# A nanobody against a Bacillota C_GCAxxG_C_C family protein

The surface that this nanobody covered on its target, a C_GCAxxG_C_C family protein from Bacillota, combined loops containing glycine and methionine with short stretches of helix. All structures and effects on binding described here were computed, and none was measured.

Target sequence: MNRDQKAIRYKQSGCNCCQAVLCAFADQLDIDETILKQLGAAFGMGMGGMEGNCGALIAAQMILGMKEYQGYPINAQSREILEAFKDACGAITCKDLKGLETGEMLCSCNDCIRQAVALVDGQDD

Starting nanobody: QVQLQESGGGLVQAGGSLRLSCAASGTIGEIDYMGWYRQAPGKQREWVAGILVDGITFYADFVKGRFTISRDNAKNTVFLQMNSLKPEDTAVYYCNRIVGDDDSGKNPWGKGTQVTVSS

Computed backbone of the complex, before any changes:
């Protein structure tokens, strides 16, 4: 099963988007799934009110940190992931992605998950 | 495909009340968010209020305190209770929805329901 398919299965099982992306990387990160669910729990639905950033994007940034941080700032890498997500999905906040104010969705939850996974799945290469 | 039907509009005097309904039918998936929007003649459509599946509500600044949004998940219906109506609330009111998983951004707008507030 591809890693994005794993993430979508976690989403279907009741995880929010952040938990789903984090849990799809549990083996690679060598972190217990329960801990990953706890870390991601507060980042569903744009931090509960749709105003926050997409939970899938947040998970991608957390995975970046776990893979790449060696004691020095990684702001350039973080910005690259943020910009790539924005280019692919159309926005970075839950409300803008879902089209809360416009009525027009830019990117579905599953597509946001697929993009977030793709952005960090290749980081090992 | 989900079909949305707005109803409950009408003519009311300033200070009066109306209750709008938005009923979803058709191939109904999981609905994460439903929102009300309005469009007055010559103006752009603007967001009014919204409600998440878990019951959290949101209101535009101009209607906060006068309108109340609610949801009946068993009937896939959202209501907008409109109190203390003003002539500037005159518009066609539309609902729209967000379905979570793979349904990206192509929900057509319905015909809406006309609200007319006389002074």
């Amino acid at each position: 099963m591809n890693r994005d398919q794993k993430a979508i299965r976690y989403k279907q099982s009741g995880c929010n988007c952040c938990q789903a992306v984090l849990c799809a990387f549990a083996d690679q990160l060598d972190i217990d799934e329960t801990i990953l669910k706890q870390l991601g729990a507060a980042f569903g639905m744009g931090m509960g009110g749709m105003e926050g950033n997409c939970g899938a994007l947040i998970a991608a940034q957390m995975i970046l940190g776990m893979k790449e941080y060696q004691g020095y700032p990684i702001n350039a890498q973080s910005r690259e992931i943020l910009e790539a997500f924005k280019d692919a999905c159309g926005a970075i906040t839950c409300k803008d992605l879902k089209g809360l104010e416009t009525g027009e969705m830019l990117c579905s939850c599953n597509d946001c998950i697929r993009q977030a996974v793709a952005l960090v799945d290749g980081q090992d290469d | 495909q989900v079909q949305l039907q707005e109803s409950g509009g009408g003519l009311v005097q300033a200070g009066g009340s109306l209750r709008l309904s938005c009923a979803a039918s058709g191939t109904i998936g999981e609905i994460d968010y439903m929102g009300w929007y309005r469009q007055a003649p010559g103006k752009q459509r603007e967001w009014v209020a919204g409600i998440l599946v878990d019951g959290i509500t949101f209101y535009a600044d101009f209607v906060k305190g006068r309108f109340t949004i609610s949801r009946d998940n068993a009937k896939n219906t959202v209501f907008l209770q409109m109190n203390s109506l003003k002539p500037e609330d005159t518009a066609v009111y539309y609902c729209n929805r967000i379905v979570g998983d793979d349904d990206s951004g192509k929900n057509p707008w319905g015909k809406g329901t006309q609200v007319t507030v006389s002074s």

Residues are numbered sequentially along each chain, without an antibody numbering scheme. At the start, the binder's Tyr33, Tyr37 and Trp47 gathered around the target's Leu100. Its CDR2 loop lay over the target's Met45, Gly49 and Met50, while CDR3 reached Lys98, Gly103, Met105 and Cys109.

## 1. Leucine in place of Tyr33

The binder's Tyr33, in CDR1, rested against the target's Leu100. With leucine substituted, the nanobody was predicted to bind about as before. Leu33 kept that contact and added the target's Met50, suggesting that a nonpolar side chain could stand in for the ring. Tyrosine stayed.

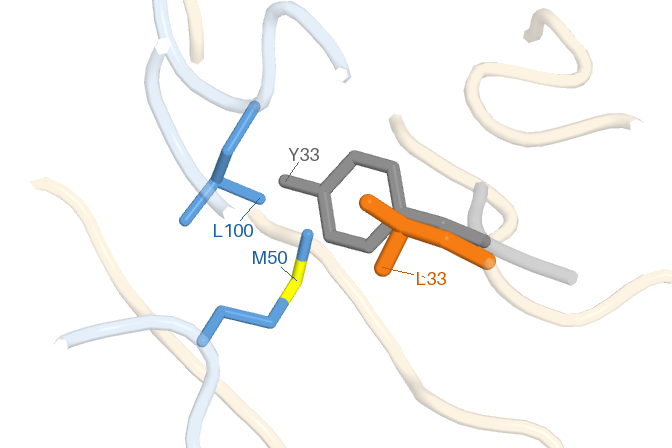
Leucine in place of Tyr33 near the target's Met50 and Leu100, with the old side chain gray, the new one orange and target residues blue. These views use one predicted model apiece and draw its polar contacts as dashes; only those that persist from model to model count as bonds in the text.

## 2. Asparagine in place of Asp101

The binder's Asp101, in CDR3, only grazed the target's Lys11, Cys109 and Asn110. Under this substitution, the modelled interface became neither stronger nor weaker. Asn101 was similarly peripheral, and the binder's Gly100 lost its backbone hydrogen bond to the target's Cys109. The charge apparently mattered little, and aspartate was retained.

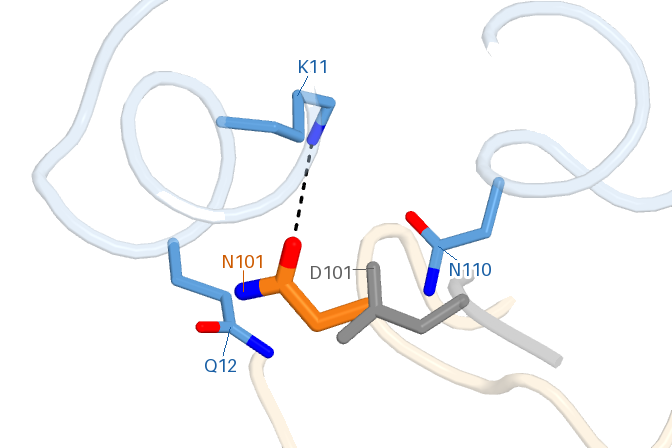
Asparagine in place of Asp101, with the target's Lys11, Gln12 and Asn110.

## 3. Leucine in place of Phe58

The binder's Phe58, in CDR2, lay against the target's Gly49. When leucine was introduced, predicted binding improved. Leu58 touched both Gly49 and Met50, although the backbone bond between the binder's Gly100 and the target's Cys109 was lost. The branched side chain may have fitted better beside the methionine. This became the best design so far.

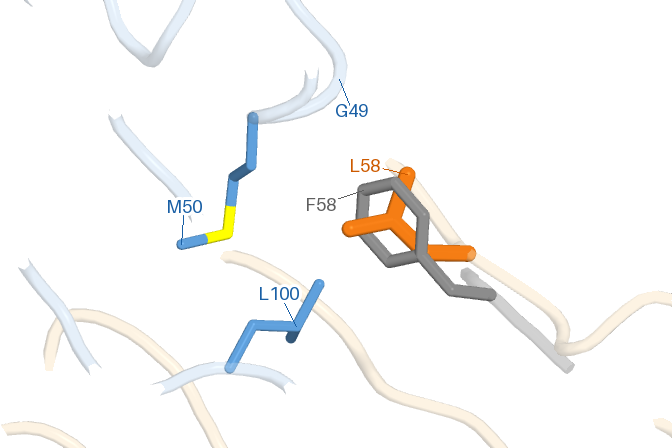
Leucine in place of Phe58, with the target's Gly49, Met50 and Leu100.

## 4. Phenylalanine in place of Gly100

The binder's Gly100, in CDR3, now only brushed the target's Cys109. Next to the best design so far, the phenylalanine variant was predicted to bind better. Its ring nestled among the target's Met45, Met50, Lys98 and Cys109, and the backbone bond to Cys109 returned. Sulfur-containing side chains and the hydrocarbon stem of lysine suit an aromatic ring, so Phe100 probably filled a nonpolar space that glycine had left empty.

Nearby, the binder's Asp101 gained a salt bridge to the target's Lys11. The binder's Asp103 hydrogen-bonded to Ser108, though it also approached the like-charged Asp111. Phe100 was carried forward alongside Leu58.

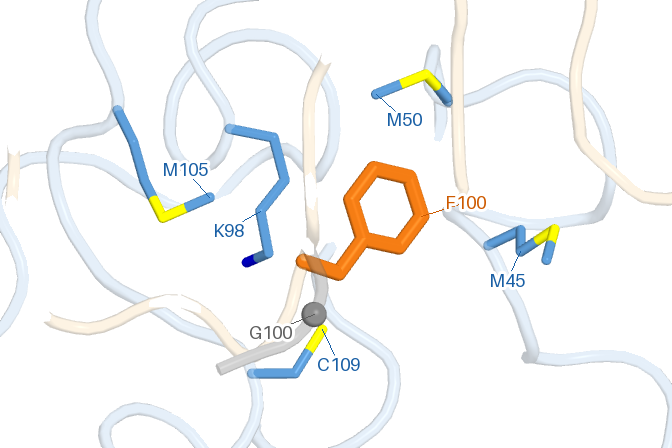
Phenylalanine in place of Gly100, with the target's Met45, Met50, Lys98, Met105 and Cys109.

## 5. Asparagine in place of Tyr33

The binder's Tyr33 still leaned on the target's Leu100. As a result of the change to asparagine, predicted affinity decreased. Asn33 lost Leu100 and only skimmed the target's Met45, and contacts gained by other binder residues did not compensate. A short polar amide was probably a poor cover for an exposed leucine. The substitution was dropped.

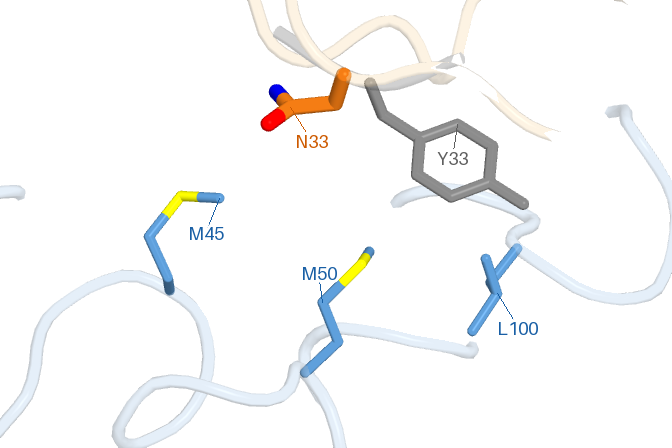
Asparagine in place of Tyr33, with the target's Met45, Met50 and Leu100.

## 6. Tyrosine in place of Leu58

In the best design so far, the binder's Leu58 touched only the target's Gly49. With tyrosine there, the nanobody was expected to bind about as tightly. Tyr58 kept the contact and added a hydrogen bond to the Gly49 backbone. Such a bond replaces bonds to water, which may explain why it brought no net gain. Leucine remained.

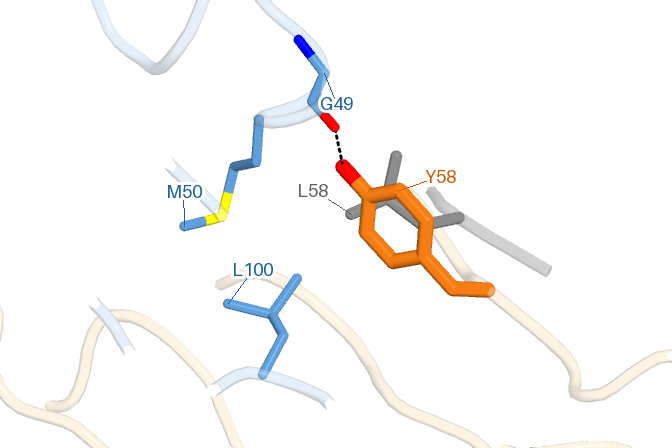
Tyrosine in place of Leu58, with the target's Gly49, Met50 and Leu100.

## 7. Glutamine in place of Ile56

The binder's Ile56, in CDR2, sat against the target's Gly48. Under glutamine, the predicted strength of the interface was essentially unchanged. Gln56 exchanged nonpolar contact for a hydrogen bond to the Gly48 backbone, apparently an even trade. It was not adopted.

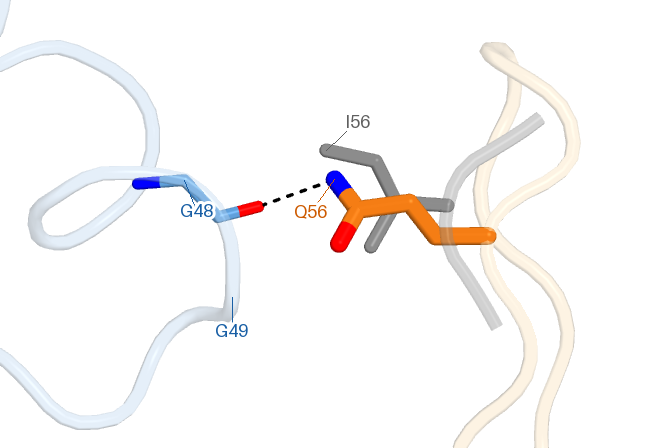
Glutamine in place of Ile56, with the target's Gly48 and Gly49.

## 8. Tryptophan in place of Tyr33

The binder's Tyr33 helped cover the target's Leu100. When tryptophan was introduced, predicted binding declined. Trp33 still met Leu100, but the binder's Ile98 lost contact with the target's Lys98, even as the binder's Asn96 gained a hydrogen bond to the Gly103 backbone. The larger ring may have disturbed its neighbours, so that nonpolar character alone was not enough. Tyr33 was kept.

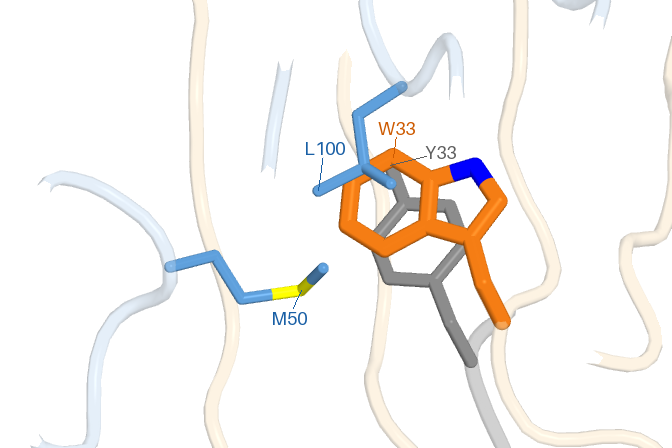
Tryptophan in place of Tyr33, with the target's Met50 and Leu100.

## 9. Arginine in place of Lys106

The binder's Lys106, in CDR3, had no lasting contact with the target. The arginine variant was predicted to bind about as well as the best design so far. Arg106 did not engage the target either, so exchanging one positive side chain for another presumably changed little. Lysine stayed.

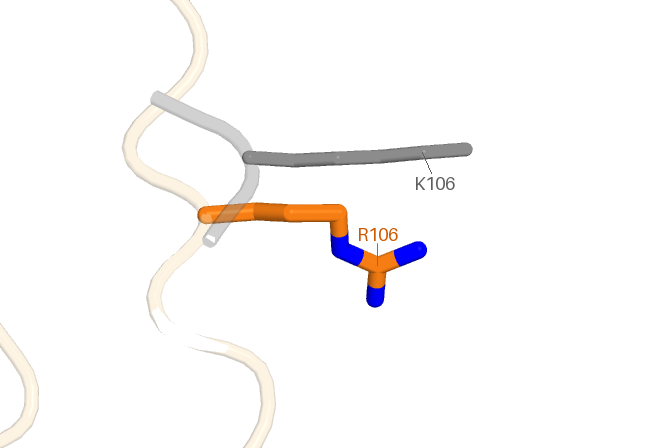
Arginine in place of Lys106, with no target residue close enough to be drawn.

## 10. Asparagine in place of Asp101, with Phe100 present

Unlike in variant 2, the binder's Asp101 now formed a salt bridge with the target's Lys11 and lay against Asn110. After the substitution, predicted affinity held. Asn101 kept Asn110 but lost the bridge, which therefore seemed to contribute little, as is common for ion pairs near water. Aspartate was left in place.

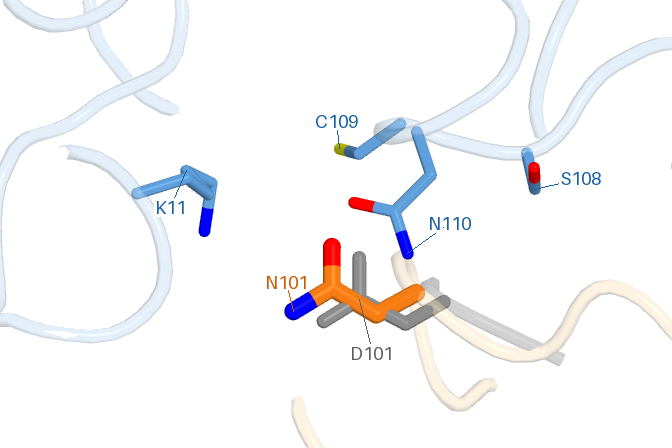
Asparagine in place of Asp101, with the target's Lys11, Ser108, Cys109 and Asn110.

## 11. Aspartate in place of Ile98

The binder's Ile98, in CDR3, pressed against the target's Lys98. With aspartate substituted, the nanobody was predicted to bind more loosely. Asp98 formed no salt bridge and made only glancing contact with the target's Lys98 and Met105. A new bridge between the binder's Lys106 and the target's Glu104 did not offset the loss. Isoleucine, which was retained, had probably been using the lysine's hydrocarbon stem as a nonpolar surface.

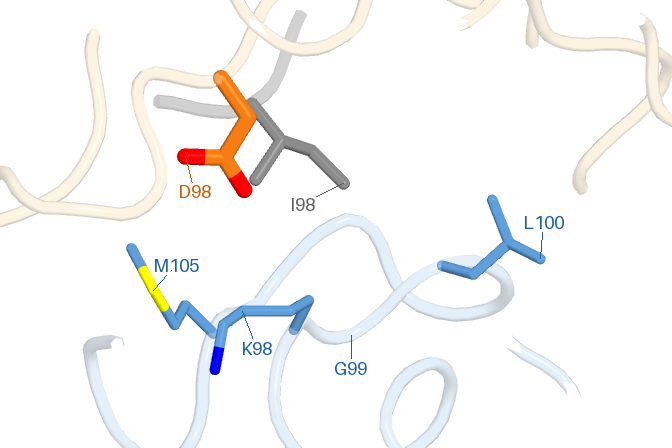
Aspartate in place of Ile98, with the target's Lys98, Gly99, Leu100 and Met105.

## 12. Glycine in place of Leu52

The binder's Leu52, in CDR2, touched the target's Met50. Under glycine, the modelled interface became weaker. Gly52 made no persistent contact, so removing the side chain likely left the methionine less well covered, and may also have loosened the loop. The variant was set aside.

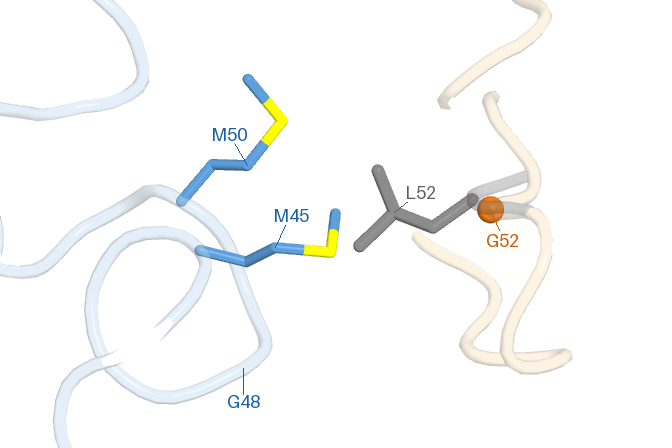
Glycine in place of Leu52, with the target's Met45, Gly48 and Met50.

## 13. Glutamate in place of Asp101

The binder's Asp101 paired with the target's Lys11 and contacted Asn110. When glutamate was introduced, predicted binding held steady. The longer side chain lost the salt bridge and only grazed the target's Lys11, Ser108, Cys109 and Asn110. As with asparagine, this suggested a position whose particular contacts mattered little. Asp101 stayed.

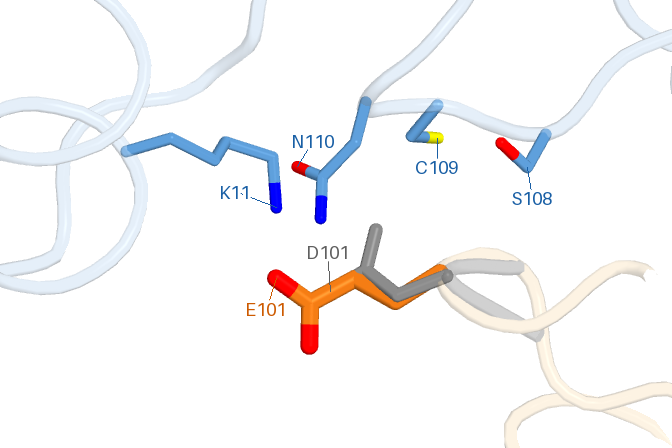
Glutamate in place of Asp101, with the target's Lys11, Ser108, Cys109 and Asn110.

## 14. Phenylalanine in place of Ile56

The binder's Ile56 rested on the target's Gly48. Compared with the best design so far, the phenylalanine variant was predicted to bind better. Phe56 lay against the target's Gly49 instead, and the binder's Leu52 gained contact with Met45. That extra contact had also appeared in variants that did not improve, so the ring was the likelier cause: glycine leaves its backbone exposed for a flat side chain to lie on. Phe56 was carried forward.

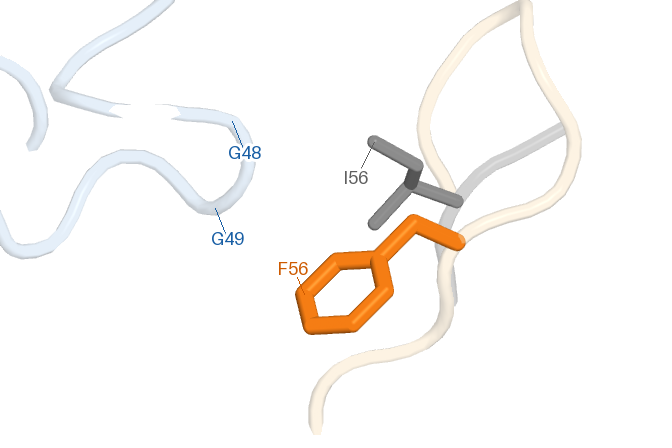
Phenylalanine in place of Ile56, with the target's Gly48 and Gly49.

## 15. Tryptophan in place of Phe100

The binder's Phe100 sat among the target's Met45, Met50, Lys98 and Cys109. As a result of the change to tryptophan, predicted affinity decreased. Trp100 kept all these partners and the backbone bond to Cys109, so the contacts did not explain the decline. The larger ring may simply have fitted less comfortably. Phenylalanine was kept.

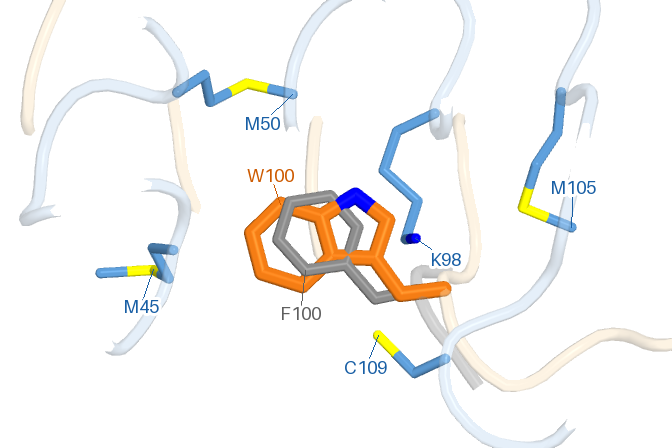
Tryptophan in place of Phe100, with the target's Met45, Met50, Lys98, Met105 and Cys109.

## What this target wants from a binder

The best design overall was variant 14, carrying Phe56, Leu58 and Phe100. It was predicted to bind far better than the starting nanobody, with a confidently modelled interface.

Final nanobody: QVQLQESGGGLVQAGGSLRLSCAASGTIGEIDYMGWYRQAPGKQREWVAGILVDGFTLYADFVKGRFTISRDNAKNTVFLQMNSLKPEDTAVYYCNRIVFDDDSGKNPWGKGTQVTVSS

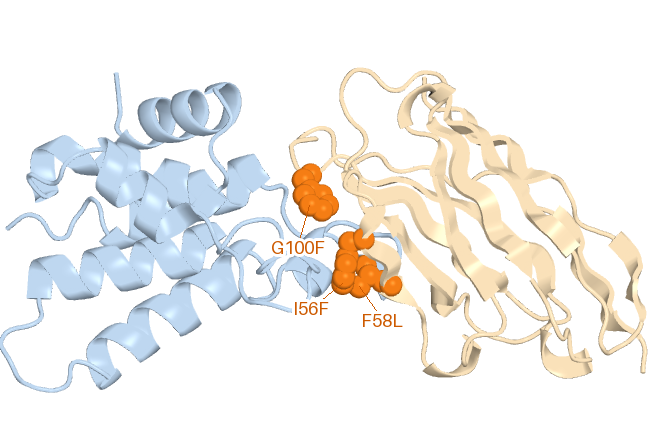
The whole final complex, with the target pale blue, the binder pale orange and the side chains that differ from the start as orange spheres.

The predictions favored well-fitted nonpolar side chains. At binder position 100, phenylalanine suited the site formed by the target's Met45, Met50, Lys98 and Cys109. The binder's Leu52 covered the same methionines, and its Ile98 lay along the target's Lys98. Beside the target's Gly49, the predictions favored phenylalanine at binder position 56 and leucine or tyrosine at 58, although Leu58 was not among the final design's main contacts.

Over the target's Leu100, binder position 33 accepted tyrosine or leucine. The framework residues Tyr37 and Trp47 also contacted that leucine, and Trp109 lay on the target's Gly103, but none of these was varied.

Added hydrogen bonds from binder positions 56 and 58 brought no predicted gain, and positions 101 and 106 tolerated the conservative changes tried. The predictions argued against short polar or charged side chains at 33 and 98, against removing the side chain at 52, and against the extra bulk of tryptophan at 33 or 100.